User: The target is a DUF3892 domain-containing protein from Micrococcales.

Target sequence: MRYIRAVHVDSPGTRNEHISSVKYTFSTSGAVFAATRDGVAAEIRAGHIYRTHNDQTGAEAPVIAATSMSGRPYITTIADGRESNNLLGLPRF

Starting binder: SSNMTIAEMEAELLYAMGDDGEKELKERKETIEWFKKALERLKKGEPIKDPQVTIADLEEYIAVAEAGMERYKKLYEAYKAAKAAQ

The two are predicted to dock like this:
């Protein structure tokens, strides 16, 4: 399991489409690795599983890659109907 | 590939399964069930949080996640067999 812990966003940083890279760990407390958005999407298509992990709340959500209406690739979370900023609410770097 | 060394198998298992292979497989099953629930909502015409995610997206990622889980399960079994032969 790969836990996304932080996001790097391009301006204005208000939508999941603005996320350009992530920091992730293989456990809830471990070494930190970096990946680009496109790298995360490629790893998901290879069958690796990503979740967000929020250190303040303990909240987790599964991550997929999708295509925006403008045809741009991005990453997003699959939520169960509970509102949260599962990616954009993570610490920024 | 079919030519992985034990060290390569260990690296891939740690990279994918962490320190507990049974926990990892359980968590993968739970994630797949989460995706299937979202897919059923979309098929019923019910919205999910990201309106740009399609039925085709979820079907793709369910299939990929199931294949990935099966691949890592086979790798885990192959690793255990290789270690037992040492």
């Amino acid at each position: 399991m790969r836990y996304i812990r932080a996001v790097h966003v391009d301006s204005p940083g208000t939508r999941n489409e603005h996320i350009s890279s992530v920091k992730y760990t293989f456990s809830t407390s471990g070494a930190v690795f970096a990946a680009t958005r496109d790298g995360v999407a490629a790893e998901i298509r290879a069958g690796h599983i990503y979740r967000t992990h929020n250190d303040q709340t303990g909240a987790e959500a599964p991550v997929i890659a999708a295509t925006s209406m403008s045809g741009r690739p991005y990453i997003t979370t699959i939520a169960d109907g509970r509102e949260s900023n599962n990616l954009l609410g993570l610490p920024r770097f | 590939s079919s030519n992985m060394t034990i060290a390569e198998m260990e690296a891939e298992l740690l990279y994918a399964m962490g320190d507990d292979g049974e926990k990892e497989l359980k968590e993968r099953k739970e994630t797949i069930e989460w995706f299937k629930k979202a897919l059923e909502r979309l098929k019923k015409g019910e919205p999910i949080k990201d309106p740009q995610v399609t039925i085709a997206d979820l079907e793709e990622y369910i299939a990929v996640a199931e294949a990935g889980m099966e691949r890592y399960k086979k790798l885990y079994e192959a690793y255990k067999a290789a270690k037992a032969a040492q």

Reply: Nothing here is measured; all structures and effects on binding are a model's predictions.

User: The binder's Asp50 packs against and hydrogen-bonds to target Tyr74 and Thr76. Tell me plainly whether changing aspartate 50 to asparagine helps or harms binding.

Reply: It harms predicted binding, so the starting binder remains the current lead. Asn50 makes no lasting target contact, and nearby binder Gln52 loses its hydrogen bond to target Tyr74. Asparagine is about the same size, so the two target hydroxyls probably prefer the charged carboxylate as an acceptor.

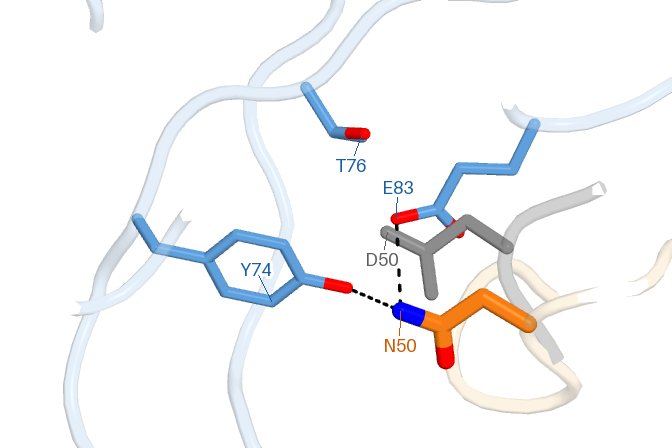
Aspartate 50 to asparagine, with the old side chain gray, the new one orange, and target Tyr74, Thr76 and Glu83 blue. The close-ups each come from a single predicted structure, whose polar contacts are dashed; a bond that most other predictions lack is treated as absent in the text.

User: At that same loop position, does aspartate 50 to lysine do anything to binding at all?

Reply: Yes, it is predicted to weaken it. Lys50 rests against target Glu83 instead, and binder Gln52 loses its hydrogen bonds to target Glu17 and Met69. Lysine cannot accept hydrogen bonds from the hydroxyls, which may unsettle the loop.

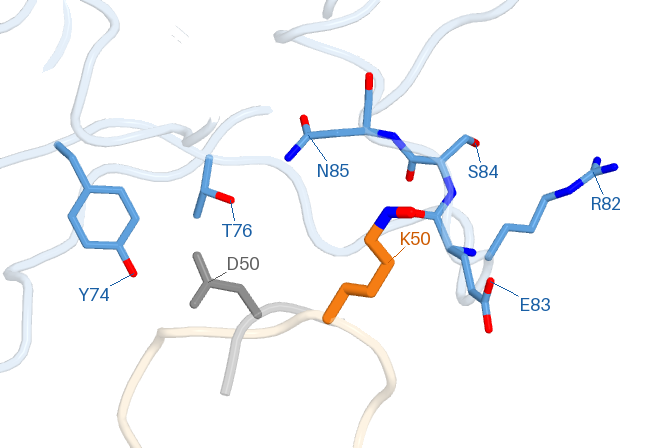
Aspartate 50 to lysine, with target Tyr74, Thr76 and Glu83.

User: Binder Ala16 grazes target His48, and binder Arg71 hydrogen-bonds to the backbone of target Ala46. Is a candidate with alanine 16 to methionine and arginine 71 to asparagine expected to keep, gain or lose binding?

Reply: It is expected to gain binding, and becomes the current lead. Met16 forms a backbone-to-backbone hydrogen bond with target Met1, while Asn71 has no stable target partner. Binder Glu60 gains a salt bridge to target Arg45, though binder Thr31 loses contacts. The new bonds may outweigh the losses, but neither change can be credited alone.

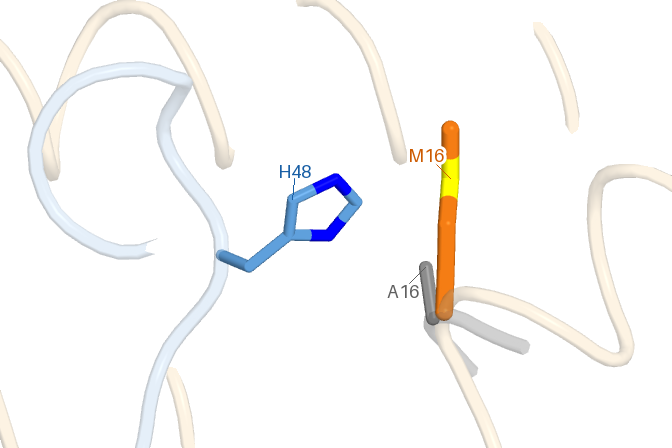
Alanine 16 to methionine, with target His48.

User: Arg28, in the binder's second helix, lies against target Ile49 and hydrogen-bonds to the backbone of target Gly47. Is arginine 28 to methionine likely to strengthen binding?

Reply: No, the prediction is weaker binding. Met28 still meets Ile49, but its side chain has no donor for the Gly47 backbone. That bond seems to matter beyond the packing.

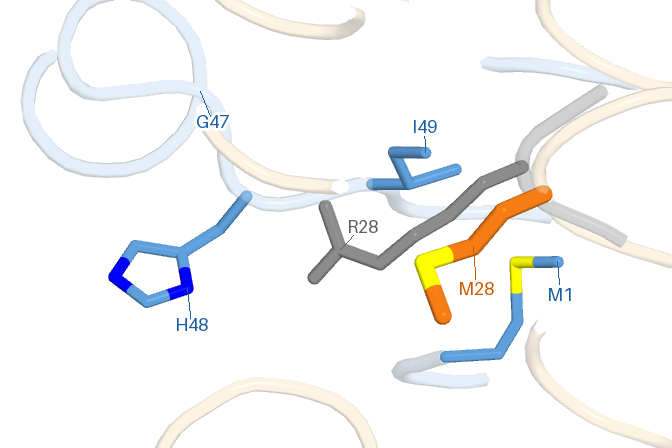
Arginine 28 to methionine, with target Gly47, His48 and Ile49.

User: Binder Trp34 touches target Pro62 and Asp80, and binder Phe35 sits against target Pro62, Ile64 and Ile78. Does tryptophan 34 to lysine plus phenylalanine 35 to tryptophan help or harm?

Reply: It greatly harms predicted binding. The binder cannot be placed reliably, so its new contacts are unknown. Removing one ring and enlarging the other may spoil the fit to this hydrophobic patch, though their effects cannot be separated.

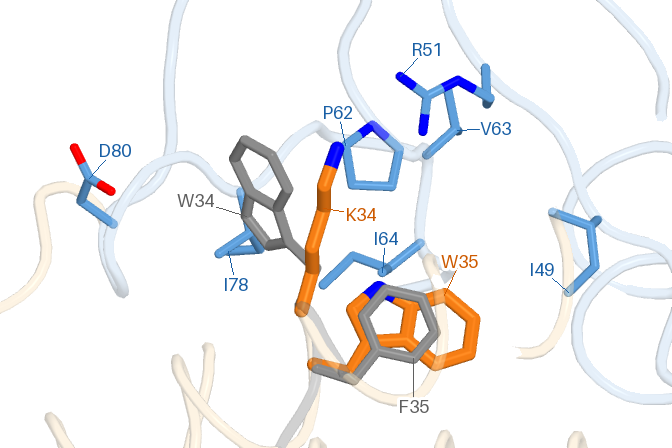
Tryptophan 34 to lysine and phenylalanine 35 to tryptophan, with target Pro62, Ile64, Ile78 and Asp80.

User: Met17, in a binder loop, only brushes target Met1 and Phe26. Does methionine 17 to glycine do anything at all?

Reply: Yes, it strengthens modelled binding, and this candidate becomes the current lead. The backbone hydrogen bond to target Met1 moves from binder Met16 to Gly17, and binder Thr31 regains a hydrogen bond to target Arg51. Glycine's backbone freedom may let the loop settle more comfortably.

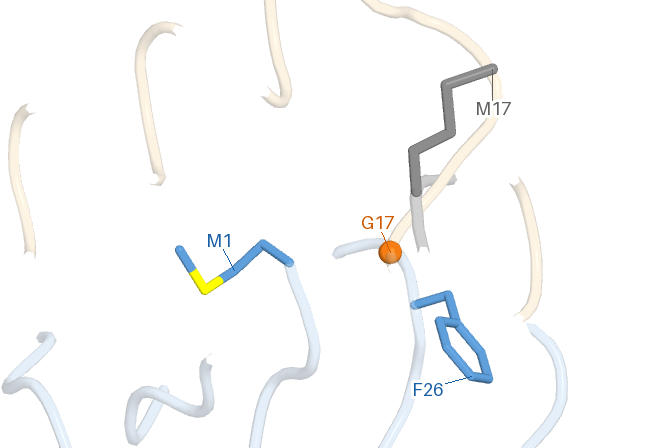
Methionine 17 to glycine, with target Met1 and Phe26.

User: Binder Lys49 touches target Ser84. Binder Gln52 lies along target Ser68, Met69 and Tyr74, hydrogen-bonding to Glu17, Tyr74 and the Met69 backbone. Should lysine 49 to glutamate with glutamine 52 to asparagine keep, gain or lose binding?

Reply: It is expected to keep it, and the current lead stands. Glu49 hydrogen-bonds to target Thr77 and Asn86, while Asn52 retains only the Tyr74 bond. Gains may offset losses, or both may matter little.

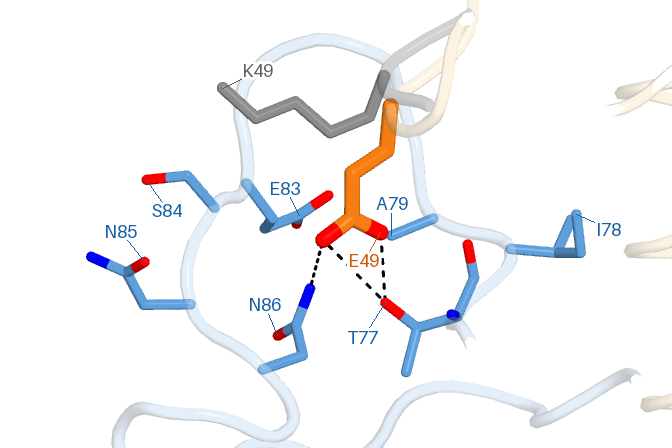
Lysine 49 to glutamate, with target Thr77, Ser84 and Asn86.

User: Is glutamine 52 to asparagine alone likely to strengthen binding?

Reply: No, it is predicted to be neutral. The shorter amide again holds only target Tyr74, so glutamine's other contacts appear dispensable even without binder Glu49.

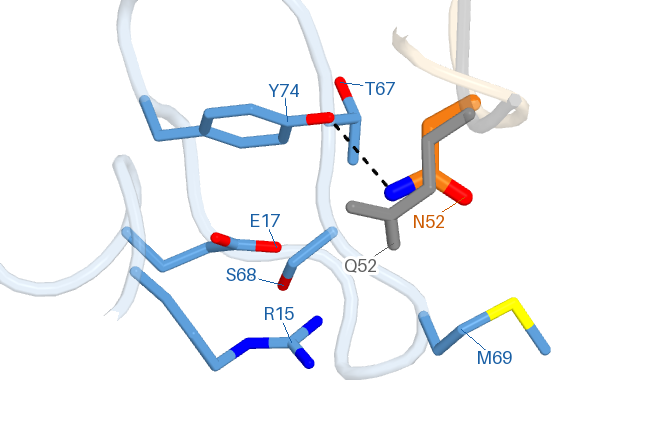
Glutamine 52 to asparagine, with target Glu17, Ser68, Met69 and Tyr74.

User: Binder Glu27 touches target Met1 and hydrogen-bonds to target Tyr3 and, through its own backbone, Arg51. Tell me plainly whether glutamate 27 to methionine helps or harms.

Reply: Neither, really, in the predictions. Met27 lies against target Met1 and Tyr3, and that packing may make up for the lost hydrogen bonds.

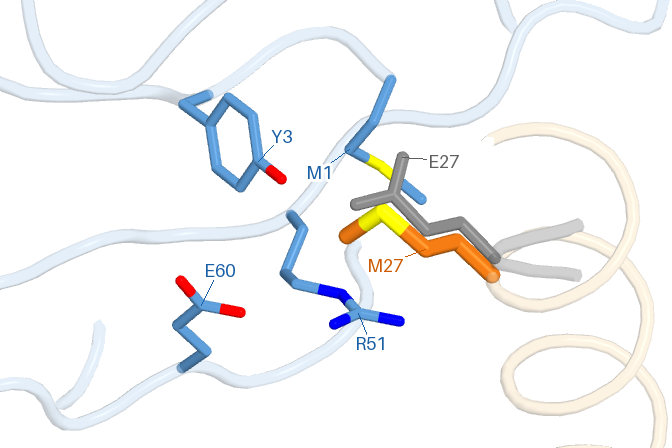
Glutamate 27 to methionine, with target Met1, Tyr3 and Arg51.

User: Binder Ala38 scarcely reaches target Ile78, while binder Leu58 rests on it. Does alanine 38 to leucine with leucine 58 to phenylalanine affect binding?

Reply: Yes, the pair weakens computed binding. Both new side chains contact Ile78, and Phe58 also reaches target Ile64, but binder Asp50 loses its packing against target Tyr74 and Thr76. The combined bulk may shift neighboring parts of the interface.

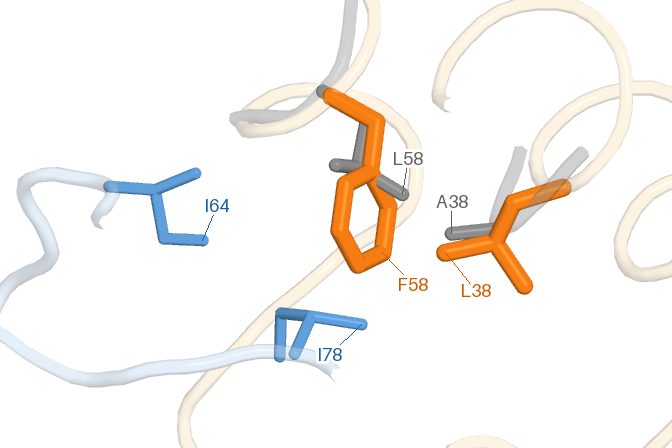
Alanine 38 to leucine and leucine 58 to phenylalanine, with target Ile64 and Ile78.

User: Binder Gly17 shares a backbone hydrogen bond with target Met1. Is glycine 17 to histidine expected to keep, gain or lose binding?

Reply: It is expected to lose a great deal. The bond survives, and although binder Met16 leaves target His48, the contacts do not explain so large a drop. The loop may need a shape that is awkward with a side chain here.

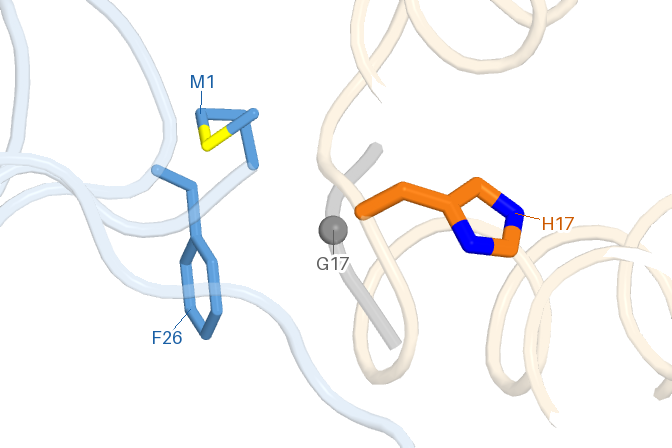
Glycine 17 to histidine, with target Met1 and Phe26.

User: Binder Tyr15 touches target His48 and hydrogen-bonds to target Glu43 and Arg2; binder Asp50 holds target Tyr74 and Thr76. Is tyrosine 15 to glutamine plus aspartate 50 to proline likely to strengthen binding?

Reply: No, predicted binding is far weaker. Gln15 keeps only its backbone bond to Arg2, Pro50 merely touches Thr76, and binder Gln52 loses several contacts. The earlier Asp50 changes make the missing carboxylate a suspect, though this pair does not isolate it.

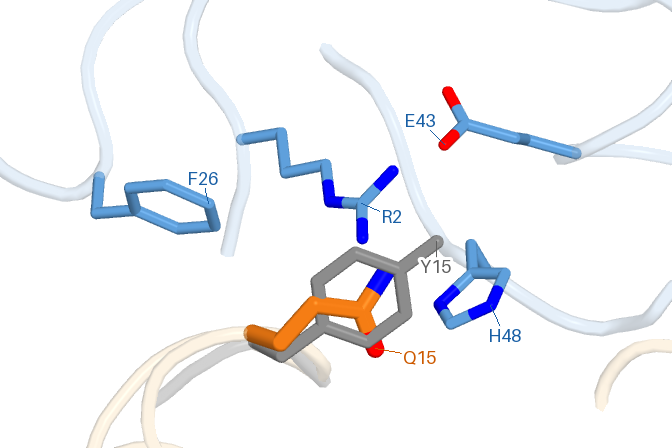
Tyrosine 15 to glutamine, with target Arg2, Glu43 and His48.

User: Binder Glu24 hydrogen-bonds to the backbone of target Met1. Does glutamate 24 to threonine help or harm?

Reply: It harms modelled binding. Thr24 has no persistent target contact, and binder Met16 slips off target His48. Threonine is probably too short to reach the start of the target chain.

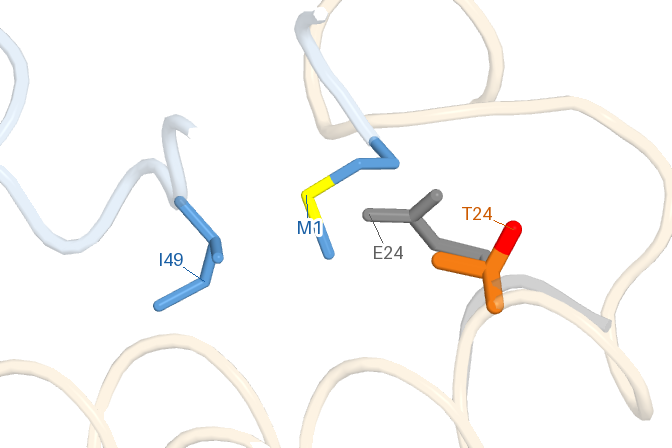
Glutamate 24 to threonine, with target Met1 and Ile49.

User: Leu58, in the binder's third helix, leans on target Ile78. Does leucine 58 to histidine do anything to binding?

Reply: Not really, it is computed to be neutral. His58 only skims target Ile64 and Ile78, while binder Tyr61 trades target Arg45 and Ala65 for Ile49. Close packing at binder position 58 seems not to be essential.

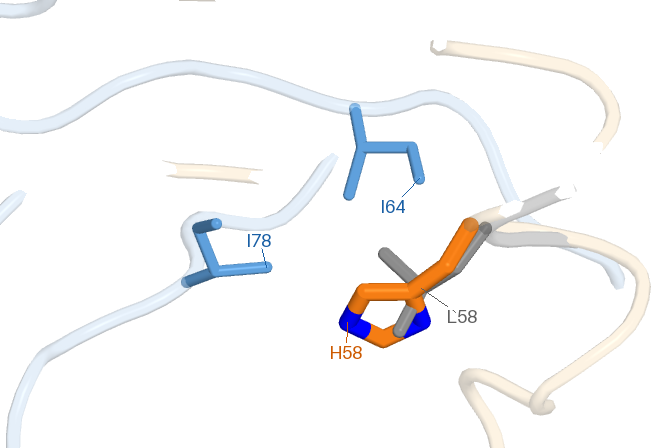
Leucine 58 to histidine, with target Ile64 and Ile78.

User: Binder Gly17 bonds to target Met1, and binder Gln52 to target Glu17, Met69 and Tyr74. Should glycine 17 to serine with glutamine 52 to glycine keep, gain or lose binding?

Reply: A large loss is predicted. Ser17 lacks the backbone bond, and Gly52 makes only glancing contact with target Thr67 and Tyr74. Both loops probably lose their hold, but each change's share is unknown.

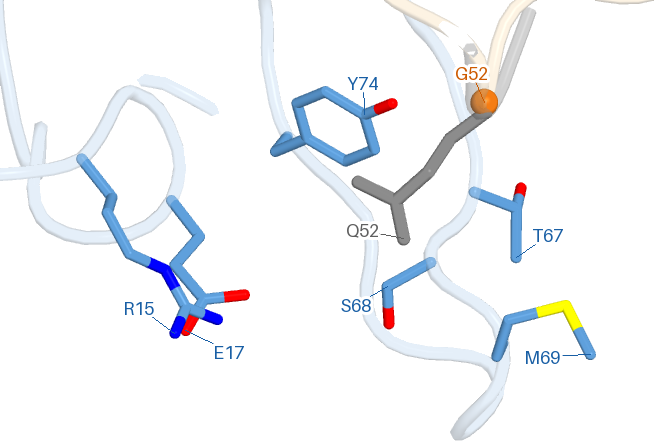
Glutamine 52 to glycine, with target Glu17, Thr67, Met69 and Tyr74.

User: Binder Tyr15 contacts target Arg2, Glu43 and His48. Is tyrosine 15 to aspartate likely to strengthen binding?

Reply: No, the prediction is about level. Asp15 gives up Glu43 and His48 but keeps its backbone bond to Arg2 and adds a salt bridge with it, which may compensate for the ring.

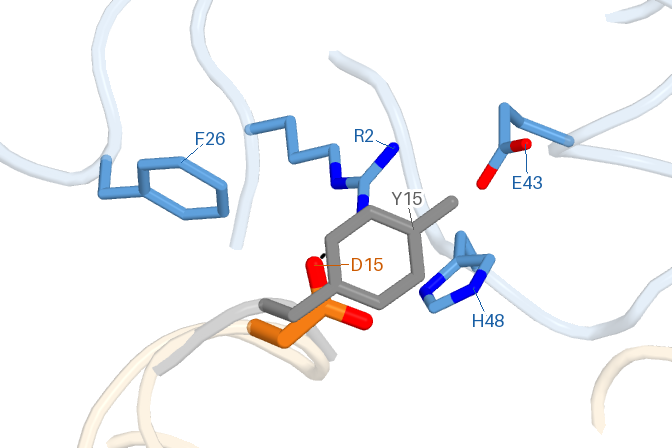
Tyrosine 15 to aspartate, with target Arg2, Glu43 and His48.

User: Binder Tyr61 sits against target Ile44, Arg45, Ile64 and Ala65, hydrogen-bonding to the Ala65 backbone. Tell me plainly whether tyrosine 61 to valine helps or harms.

Reply: It helps predicted binding, making this candidate the current lead. Val61 touches only Ile64. Binder Leu58 now reaches Ile64 too, and binder Phe35 shifts from there to target Val63. The smaller side chain may let the helices seat better, despite making fewer contacts itself.

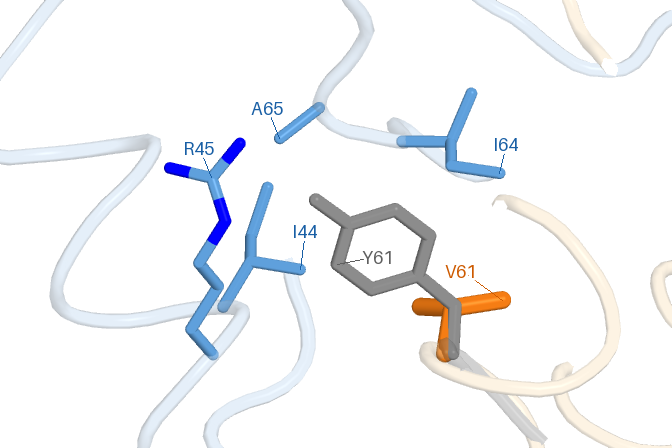
Tyrosine 61 to valine, with target Ile44, Arg45, Ile64 and Ala65.

User: Binder Tyr15 still meets target Arg2, Glu43 and His48, while binder Lys44 has no regular target contact. Does tyrosine 15 to asparagine with lysine 44 to asparagine do anything?

Reply: Not really, expected binding is about the same, and the current lead stays. Asn15 hydrogen-bonds to Arg2 through both backbone and side chain, and Asn44 finds no target partner. This suggests again that the ring is replaceable.

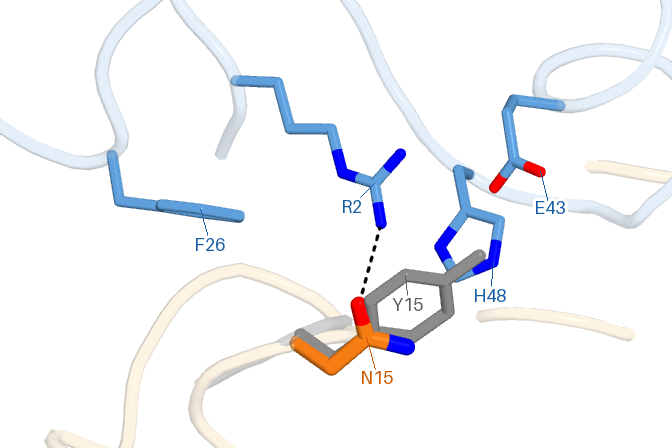
Tyrosine 15 to asparagine, with target Arg2, Glu43 and His48.

User: Which candidate is best overall?

Reply: The one combining alanine 16 to methionine, methionine 17 to glycine, tyrosine 61 to valine and arginine 71 to asparagine. Its predicted binding is far better than the starting binder's, and its interface is modelled with confidence.

Its sequence: SSNMTIAEMEAELLYMGGDDGEKELKERKETIEWFKKALERLKKGEPIKDPQVTIADLEEVIAVAEAGMENYKKLYEAYKAAKAAQ

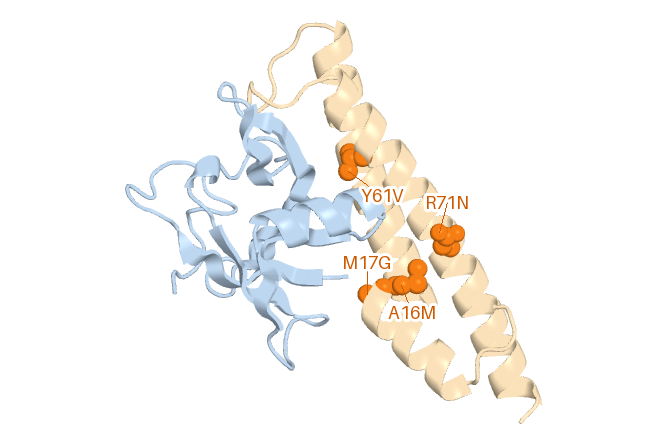
The final complex, with the target pale blue, the binder pale orange, and side chains that differ from the start as orange spheres.

User: What does this target want from a binder?

Reply: The predictions favor a hydrophobic center, with binder Trp34, Phe35, Val53, Leu58 and Val61 covering target Pro62, Val63, Ile64 and Ile78. Compact valine does better than tyrosine at binder position 61.

Around that center they favor specific hydrogen bonds: binder Asp50 for target Tyr74 and Thr76, an amide at binder position 52 for Tyr74, binder Arg28 for the target's Gly47 backbone, and binder Glu24 and a flexible Gly17 for target Met1. Binder positions 15, 27 and 49 appear more tolerant, and 58 accepts histidine.

They disfavor removing the binder's carboxylates at 24 and 50, swapping Arg28 for a nonpolar residue, or giving position 17 a side chain. They also weigh against enlarging 38 and 58 together, and against pairing lysine at 34 with tryptophan at 35.